# A nanobody against a bacterial plasmid stabilization protein

The starting design is a nanobody (VHH) that rests its three CDR loops on a mostly helical surface of its target, a bacterial plasmid stabilization system protein. All structures here are predicted, and the effect of each mutation is inferred from computation rather than measured.

Target sequence: MYKIEVTKAFQEDIGRLDRKVARLVLDKAEWIAEHPEAARFPLRHMPEDLRGLHKYRAGDYRMFFWIAHERQHMVLYRVLHRSEAYRQLGL

Starting nanobody: EVQLVESGGGLVQAGGSLRLSCAASGSDGDFILMRWYRQAPGKQRELVASIFSFGATFYVDSVKGRFTISRDNAENTLYLQMNSLKPEDTAVYYCWDYDGGGSGDSYWGQGTQVTVSS

Structure prediction before any mutation:
């Protein structure tokens, strides 16, 4: 299993979620860390500071993360409601 | 309903160490996210550290490298190891457990006082 790291933004985002949604998000993050090859296609046309960012669907929410295969790490960036994800990130 | 009881606070000289404990009772065992917060007199309660069910941790910059958050899943107990304590760390320390409300209105302990003398 890849090591999971979290950003300040992610730990703030997760704390605002309903418990069922938070459980769903964390379970999906763990699954990706156990199956990192499933994160095959990073988002296109991202700004330089977000290059390589992946998106994963968790109900009405979107989990954003990077995969660093050489370090065997997964970095959780944000978890946003789909409408907020569009507004903040154009996704 | 979960009840959280902090212990391990006390008076310590600058440079010293303390280990805080937070015993959880009434838990259904579904651990998601727990945190330590602290509140100095006349200041707002502030985040210190977080730990997730999958073991990832987060620390605010002022404690990074000095404090270590950990959890004993079998005992439902959260810990904060505090090393290299400074007078600025003087505060009431609170344990926090996720309830899904998202605003810090979750399960809170009563707090334990940490006083660091110069």
């Amino acid at each position: 299993m890849y090591k999971i790291e979290v950003t300040k933004a992610f730990q703030e985002d997760i704390g605002r979620l309903d418990r069922k949604v938070a459980r769903l998000v964390l379970d999906k993050a763990e699954w990706i860390a156990e199956h990192p090859e499933a994160a095959r296609f990073p988002l296109r046309h991202m700004p330089e500071d977000l290059r390589g960012l992946h998106k994963y669907r968790a109900g009405d929410y979107r989990m954003f993360f990077w995969i660093a295969h050489e370090r065997q790490h997964m970095v959780l960036y944000r978890v946003l409601h789909r409408s907020e994800a569009y507004r903040q990130l154009g996704l | 309903e979960v009840q959280l009881v902090e212990s391990g606070g006390g008076l310590v000289q600058a440079g010293g160490s303390l280990r805080l404990s937070c015993a959880a009772s009434g838990s259904d065992g579904d651990f998601i996210l727990m945190r330590w917060y602290r509140q100095a007199p006349g200041k707002q309660r502030e985040l210190v550290a977080s730990i997730f069910s999958f073991g990832a941790t987060f620390y605010v910059d002022s404690v990074k490298g000095r404090f270590t958050i950990s959890r004993d899943n079998a005992e439902n107990t959260l810990y904060l190891q505090m090393n290299s304590l400074k007078p600025e760390d003087t505060a009431v320390y609170y344990c926090w457990d996720y309830d899904g409300g998202g605003s810090g209105d979750s399960y809170w302990g009563q707090g334990t006082q940490v006083t660091v003398s110069s």

Residues are numbered sequentially along each chain, not by an antibody scheme. In CDR2, the binder's F52 lies across target V6, F10, Q11, I14 and L26, flanked by F54 and F58, while the binder's R35 and S50 hydrogen-bond to target Q11. D30, F31 and I32 of CDR1 face the target arginines R19 and R23. From CDR3, Y98 reaches the target backbone around L17, in a loop between helices.

Each step mutates the current lead, meaning the best design so far, and a mutation is carried forward only if it improves the prediction.

## CDR1 and the target arginines

The binder with F31->L is predicted to be a weaker hit than the starting design. The backbone of F31 hydrogen-bonds to target R23, whereas leucine keeps no lasting contact. The binder's D30 now leans on R23, but its I32 leaves target R19. Since the lost bond belongs to the backbone, the ring may serve mainly to hold CDR1 in shape.

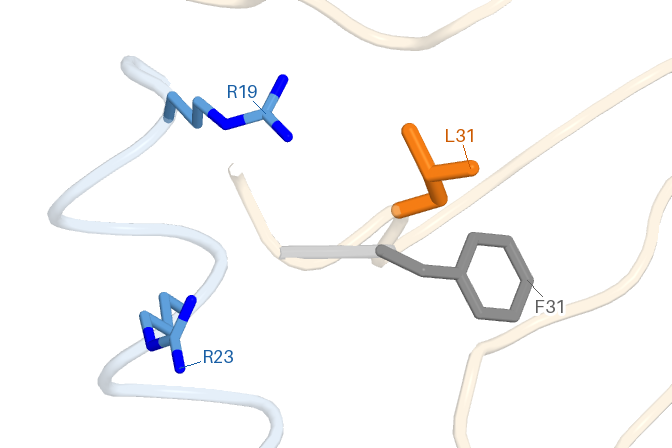
F31->L beside target R19 and R23, with the old side chain in gray, the new one in orange and target residues in blue. Only one of the repeated predictions is pictured each time, with dashes for its possible hydrogen bonds; the text goes by what most predictions agree on, which may be fewer bonds.

With D30->E in place, the target is expected to be engaged less well than by the current lead. Glutamate preserves the salt bridge to target R23 and lies against that residue, but the backbone hydrogen bond to target R19 disappears. The charge is unchanged, so the extra methylene may be shifting the loop.

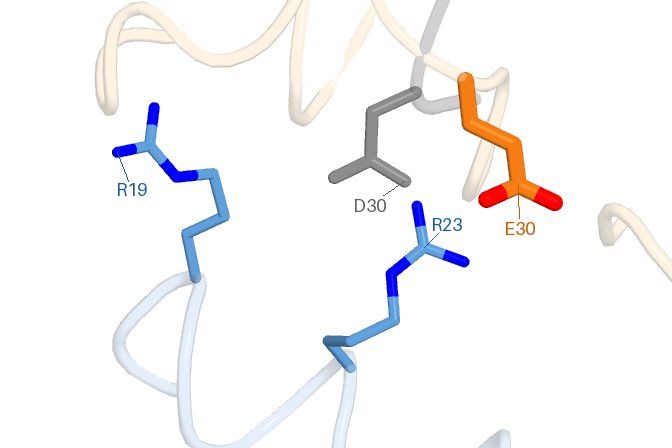
D30->E with target R19 and R23.

## The flanks of CDR2

F58->V appears to impair modelled binding. The phenyl ring spans target T7, K8 and Q11, of which valine reaches only Q11. The binder's F54 and A56 pick up contact with target V6, but this seems a poor substitute for the broad cover of the ring.

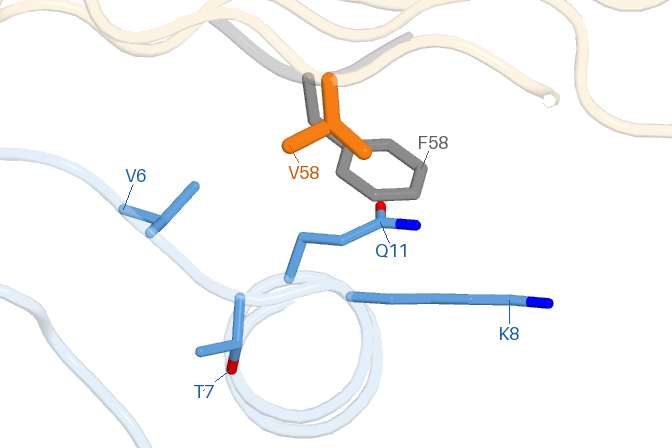
F58->V with target V6, T7, K8 and Q11.

Applied to this binder, S53->I is predicted to be detrimental. Serine and isoleucine alike only graze target R23 and L26, and the losses show up in CDR1. There D30 gives up its backbone bond to target R19, and I32 parts from target R19 and R23. A bulky side chain at 53 may crowd the neighbouring loop.

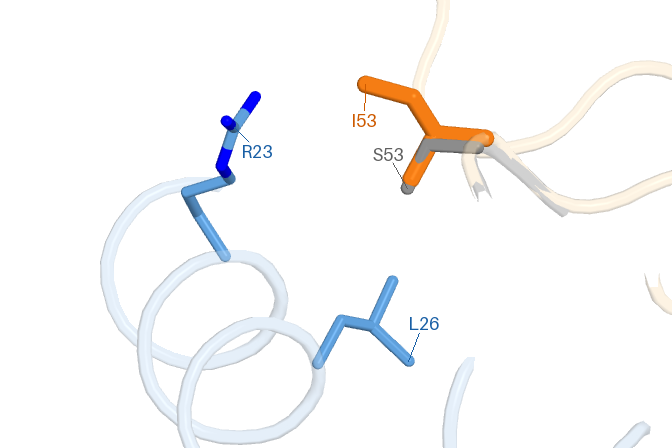
S53->I with target R23 and L26.

## CDR3 and the loop between helices

The binder with Y98->L is a weaker predicted hit than the current lead. Tyrosine hydrogen-bonds to the backbone of target I14 and L17, lies along the surface out to A22, and bonds to target R19 through its own backbone. Leucine, with no polar tip, keeps only the A22 contact.

The binder's D99 gains a salt bridge to target R23, but D30 and I32 let go of target R19, and R35 loses its bond to the side chain of target Q11. A hydrogen-bond donor at 98 probably helps seat the whole binder.

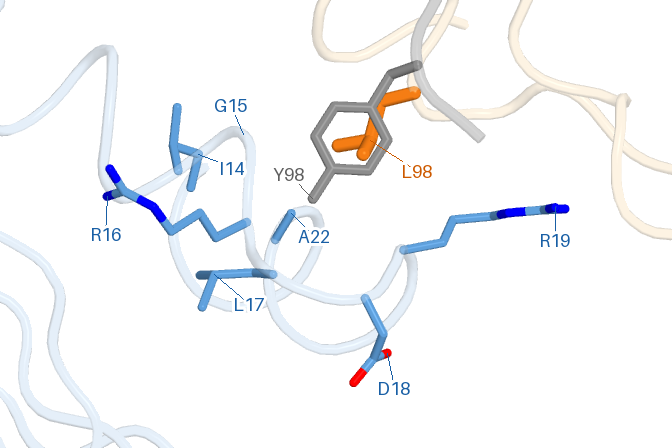
Y98->L with target I14 through R19 and A22.

With G100->A in place, computed engagement of the target is worse. Glycine brushes target L17, D18 and R19, while alanine holds no contact, and the backbone of the binder's Y98 loses its bond to R19. The loop may need glycine's small size or conformational freedom to approach here. The starting design remains the current lead.

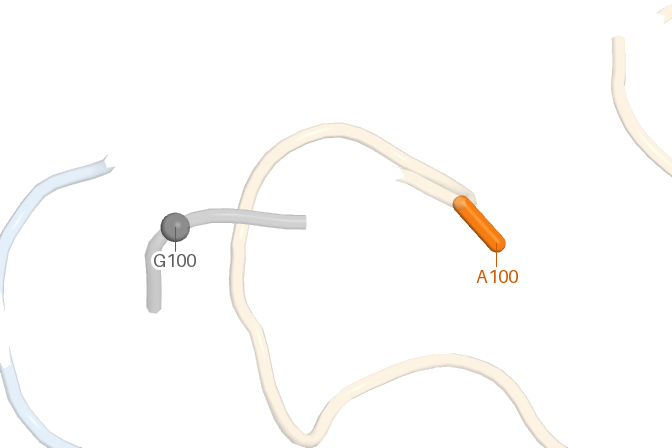
G100->A, with the old binder laid onto the new pose and no target residue near enough to draw.

## The tip of CDR2

F54->I appears to improve predicted binding, and this variant becomes the current lead. Isoleucine touches target I4, L26 and E30, just as phenylalanine does, so the differences lie elsewhere. The binder's S53 now hydrogen-bonds to target R23, its A56 meets target I4, and its Y98 trades a bond to the backbone of target I14 for one to D18. A more compact hydrophobic side chain may let CDR2 settle closer while covering the same patch.

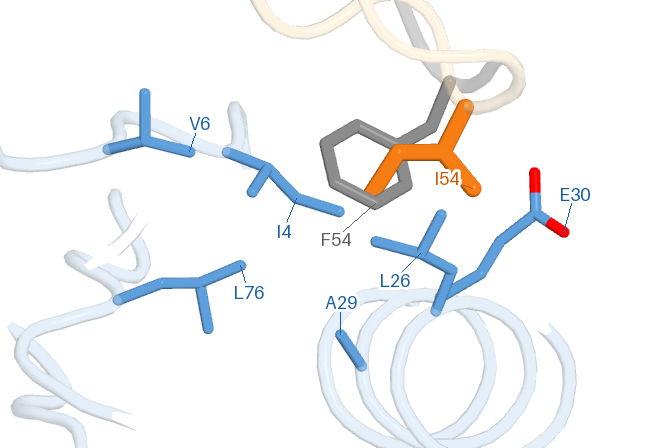
F54->I with target I4, V6, L26, A29, E30 and L76.

## CDR3 and the target backbone

Applied to this new lead, Y98->K is predicted to be beneficial, and it is carried forward with F54->I. Lysine rests against target G15 and hydrogen-bonds to the backbone of G15 and L17, giving up tyrosine's contacts with target D18, R19 and A22.

Backbone carbonyls at the end of a helix often lack partners, and an ammonium group on a flexible chain suits them well. Taken with the leucine result, this suggests that reaching them with a donor matters more than covering a wide surface.

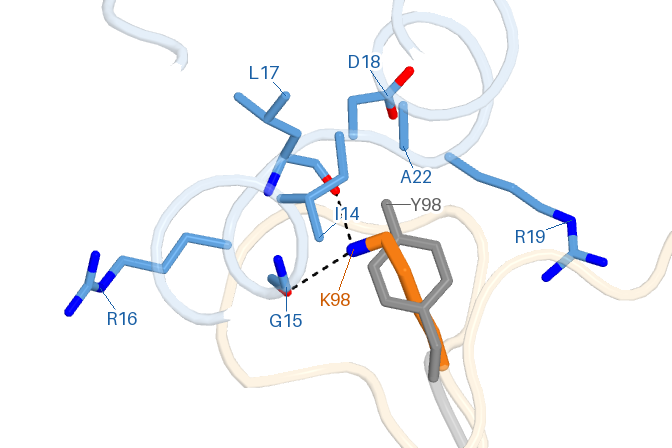
Y98->K with target I14 through R19 and A22.

## The margins of CDR1 and CDR3

The binder with G29->A is predicted to be a hit comparable to the current lead, so glycine stays. Glycine has no lasting contact with the target, and alanine only skims target R19. There seems to be room for a methyl group, but little for it to do.

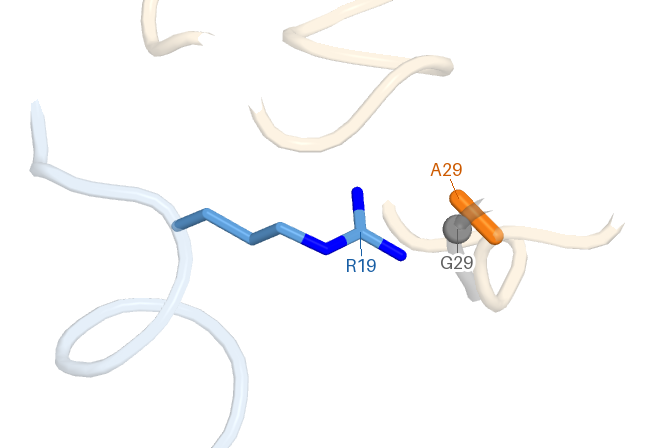
G29->A with target R19.

With L33->I in place, the target is expected to be engaged less well. Leucine sits loosely near target Q11, I14 and G15. Isoleucine presses on I14, and the binder's L47 reaches Q11, but its F52 loses contact with target F10 and Q11. Branching close to the backbone may disturb that ring, so a local gain comes at a neighbour's expense.

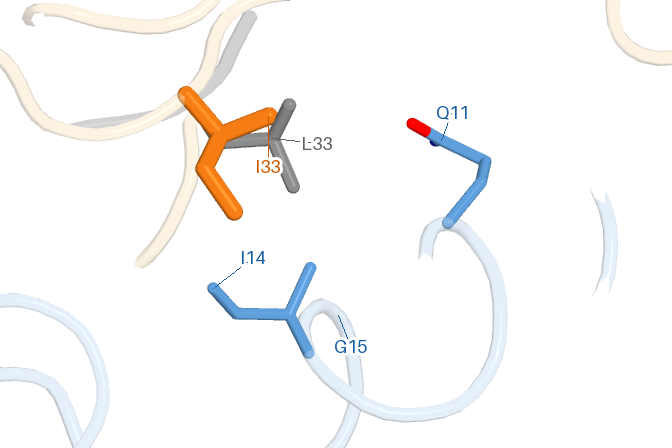
L33->I with target Q11, I14 and G15.

G102->L appears to have no effect on computed binding and is not kept. Neither residue makes steady contact with the target, although the binder's L33 now settles against target I14. The added bulk probably falls outside the interface.

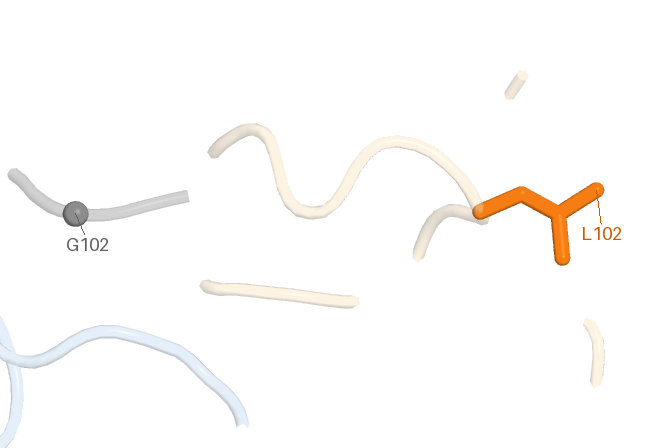
G102->L, with the old binder laid onto the new pose and no target residue near enough to draw.

## CDR1 and CDR2 along the helices

Applied to the current lead, D30->S is predicted to be neutral, and aspartate is retained. In this lead, D30 bonds to target R19 through its backbone but no longer forms the salt bridge to target R23. Serine hydrogen-bonds to these arginines, and the binder's L33 gains contact with target I14. A negative charge thus seems dispensable in this setting.

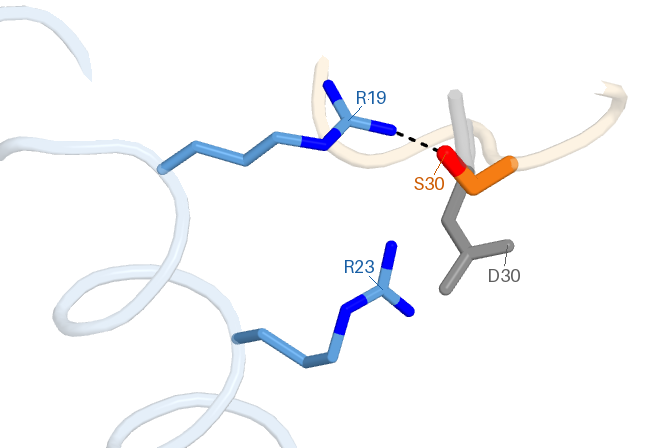
D30->S with target R19 and R23.

The binder with I54->K is predicted to be a far weaker hit than the current lead. Lysine forms salt bridges with target D27 and E30 but abandons target I4 and L26, and the binder's S53 loses its bond to target R23. Exposed salt bridges compete with water, and these apparently cannot make up for uncovering a hydrophobic patch.

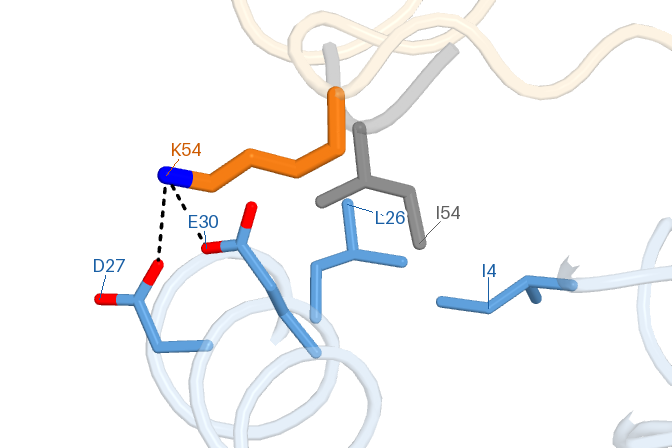
I54->K with target I4, L26, D27 and E30.

With D30->E in place, now alongside I54 and K98, the target is modelled as engaged about as well as by the current lead, which stands. Glutamate keeps the backbone bond to target R19, though the binder's F31 loses its own to target R23. In the starting design this mutation breaks the R19 bond and fares worse, a reminder that an outcome depends on the surrounding sequence.

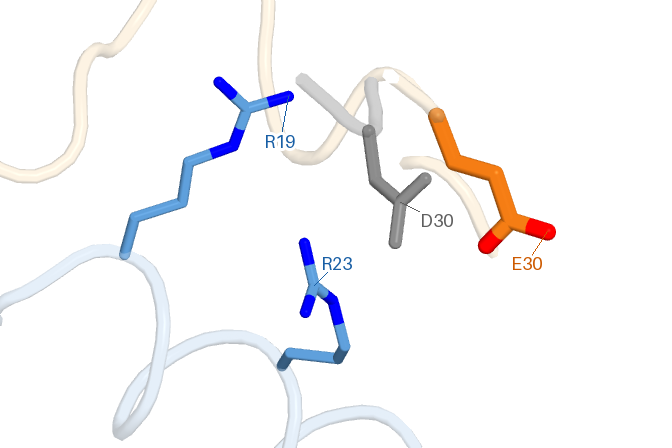
D30->E with target R19 and R23.

L33->Q appears to leave predicted binding unchanged and is not adopted. Where leucine makes only glancing contact, glutamine hydrogen-bonds to the backbone and side chain of target Q11 and lies against target I14. The new bonds may merely repay the cost of stripping water from the amide. Like leucine, glutamine is unbranched at the beta carbon, which may be why it is tolerated better than isoleucine.

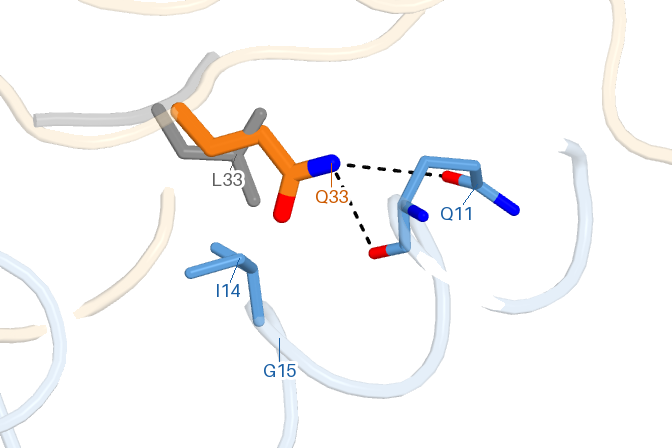
L33->Q with target Q11, I14 and G15.

## CDR2 and the hydrophobic patch

Applied to the current lead, I54->L is predicted to be strongly detrimental. Leucine still touches target I4 and L26 and loses only E30, which hardly explains so large a drop. Since phenylalanine also trails isoleucine here, the site probably selects for shape as well as hydrophobicity.

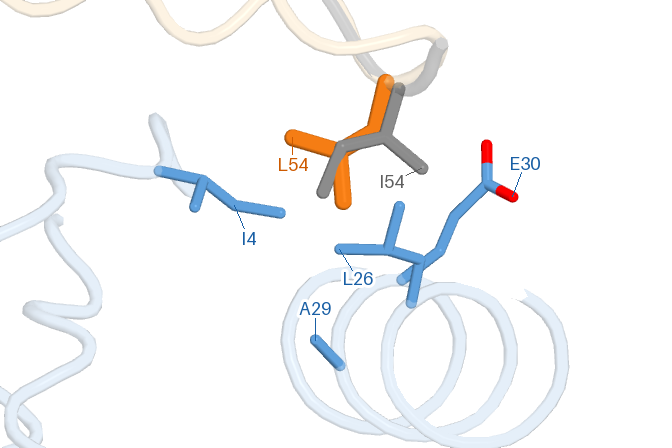
I54->L with target I4, L26, A29 and E30.

The binder with F52->P is a far weaker predicted hit. Phenylalanine covers target V6, F10, Q11, I14 and L26, while proline reaches only L26. Hydrogen bonds also vanish between the binder's D30, F31 and S50 and target R19, R23 and Q11, respectively. Proline both removes the aromatic surface and constrains the backbone, and either change could unsettle the interface.

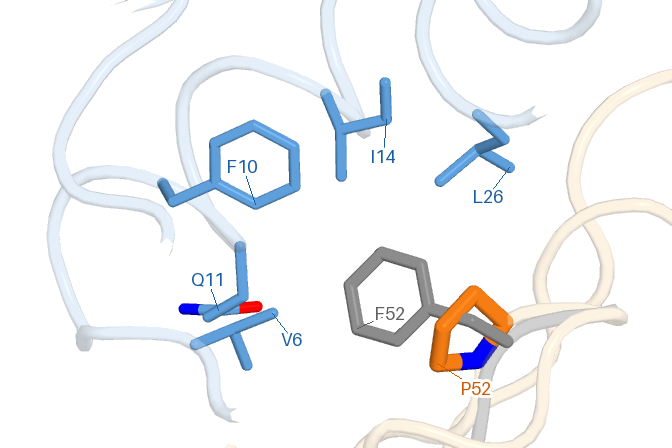
F52->P with target V6, F10, Q11, I14 and L26.

## The outer part of CDR3

With S103->G in place, the target is expected to be engaged about as well as by the current lead, so serine stays. Neither residue has a lasting target contact, which fits the idea that this stretch of CDR3 lies away from the binding surface.

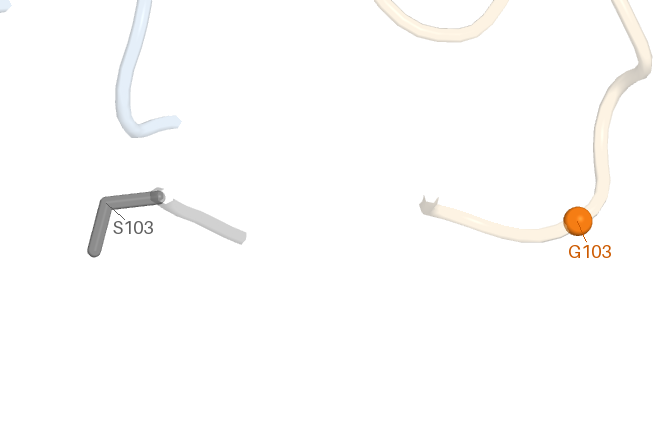
S103->G, with the old binder laid onto the new pose and no target residue near enough to draw.

## The whole interface

The best design overall carries F54->I/Y98->K. Its predicted binding is far better than that of the starting design, and its interface is modelled with confidence.

Final nanobody: EVQLVESGGGLVQAGGSLRLSCAASGSDGDFILMRWYRQAPGKQRELVASIFSIGATFYVDSVKGRFTISRDNAENTLYLQMNSLKPEDTAVYYCWDKDGGGSGDSYWGQGTQVTVSS

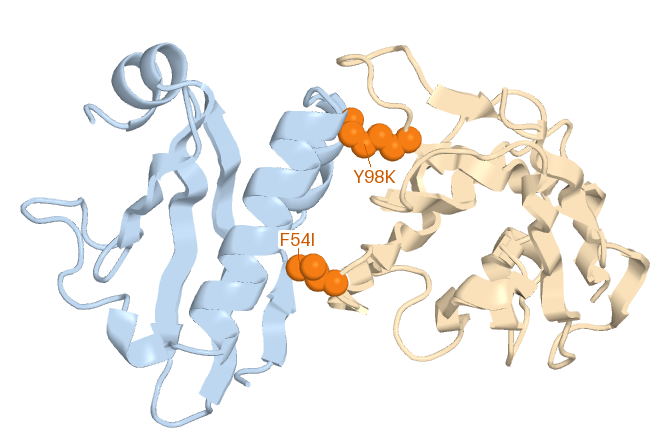
The final complex, with the target in pale blue, the binder in pale orange and the side chains from F54->I/Y98->K as orange spheres.

The predictions favor a binder whose CDR2 covers the target's hydrophobic surface, with phenylalanine at 52 in the centre, phenylalanine at 58 over target V6, T7, K8 and Q11, and isoleucine at 54 against target I4 and L26. At binder position 98 they favor a long hydrogen-bond donor, lysine being the best tried, for the backbone of target G15 and L17. Polar contacts surround this core, as the binder's R35 and S50 hold target Q11 while its CDR1 backbone and S53 meet the target arginines.

Binder positions 29, 102 and 103 accept the changes tried without predicted gain, as does 30 once I54 and K98 are present, and 33 accepts glutamine. The predictions argue against leucine or lysine at 54 and proline at 52 above all. They also disfavor leucine at 31 or 98, valine at 58, isoleucine at 33 and added bulk at 53 or 100.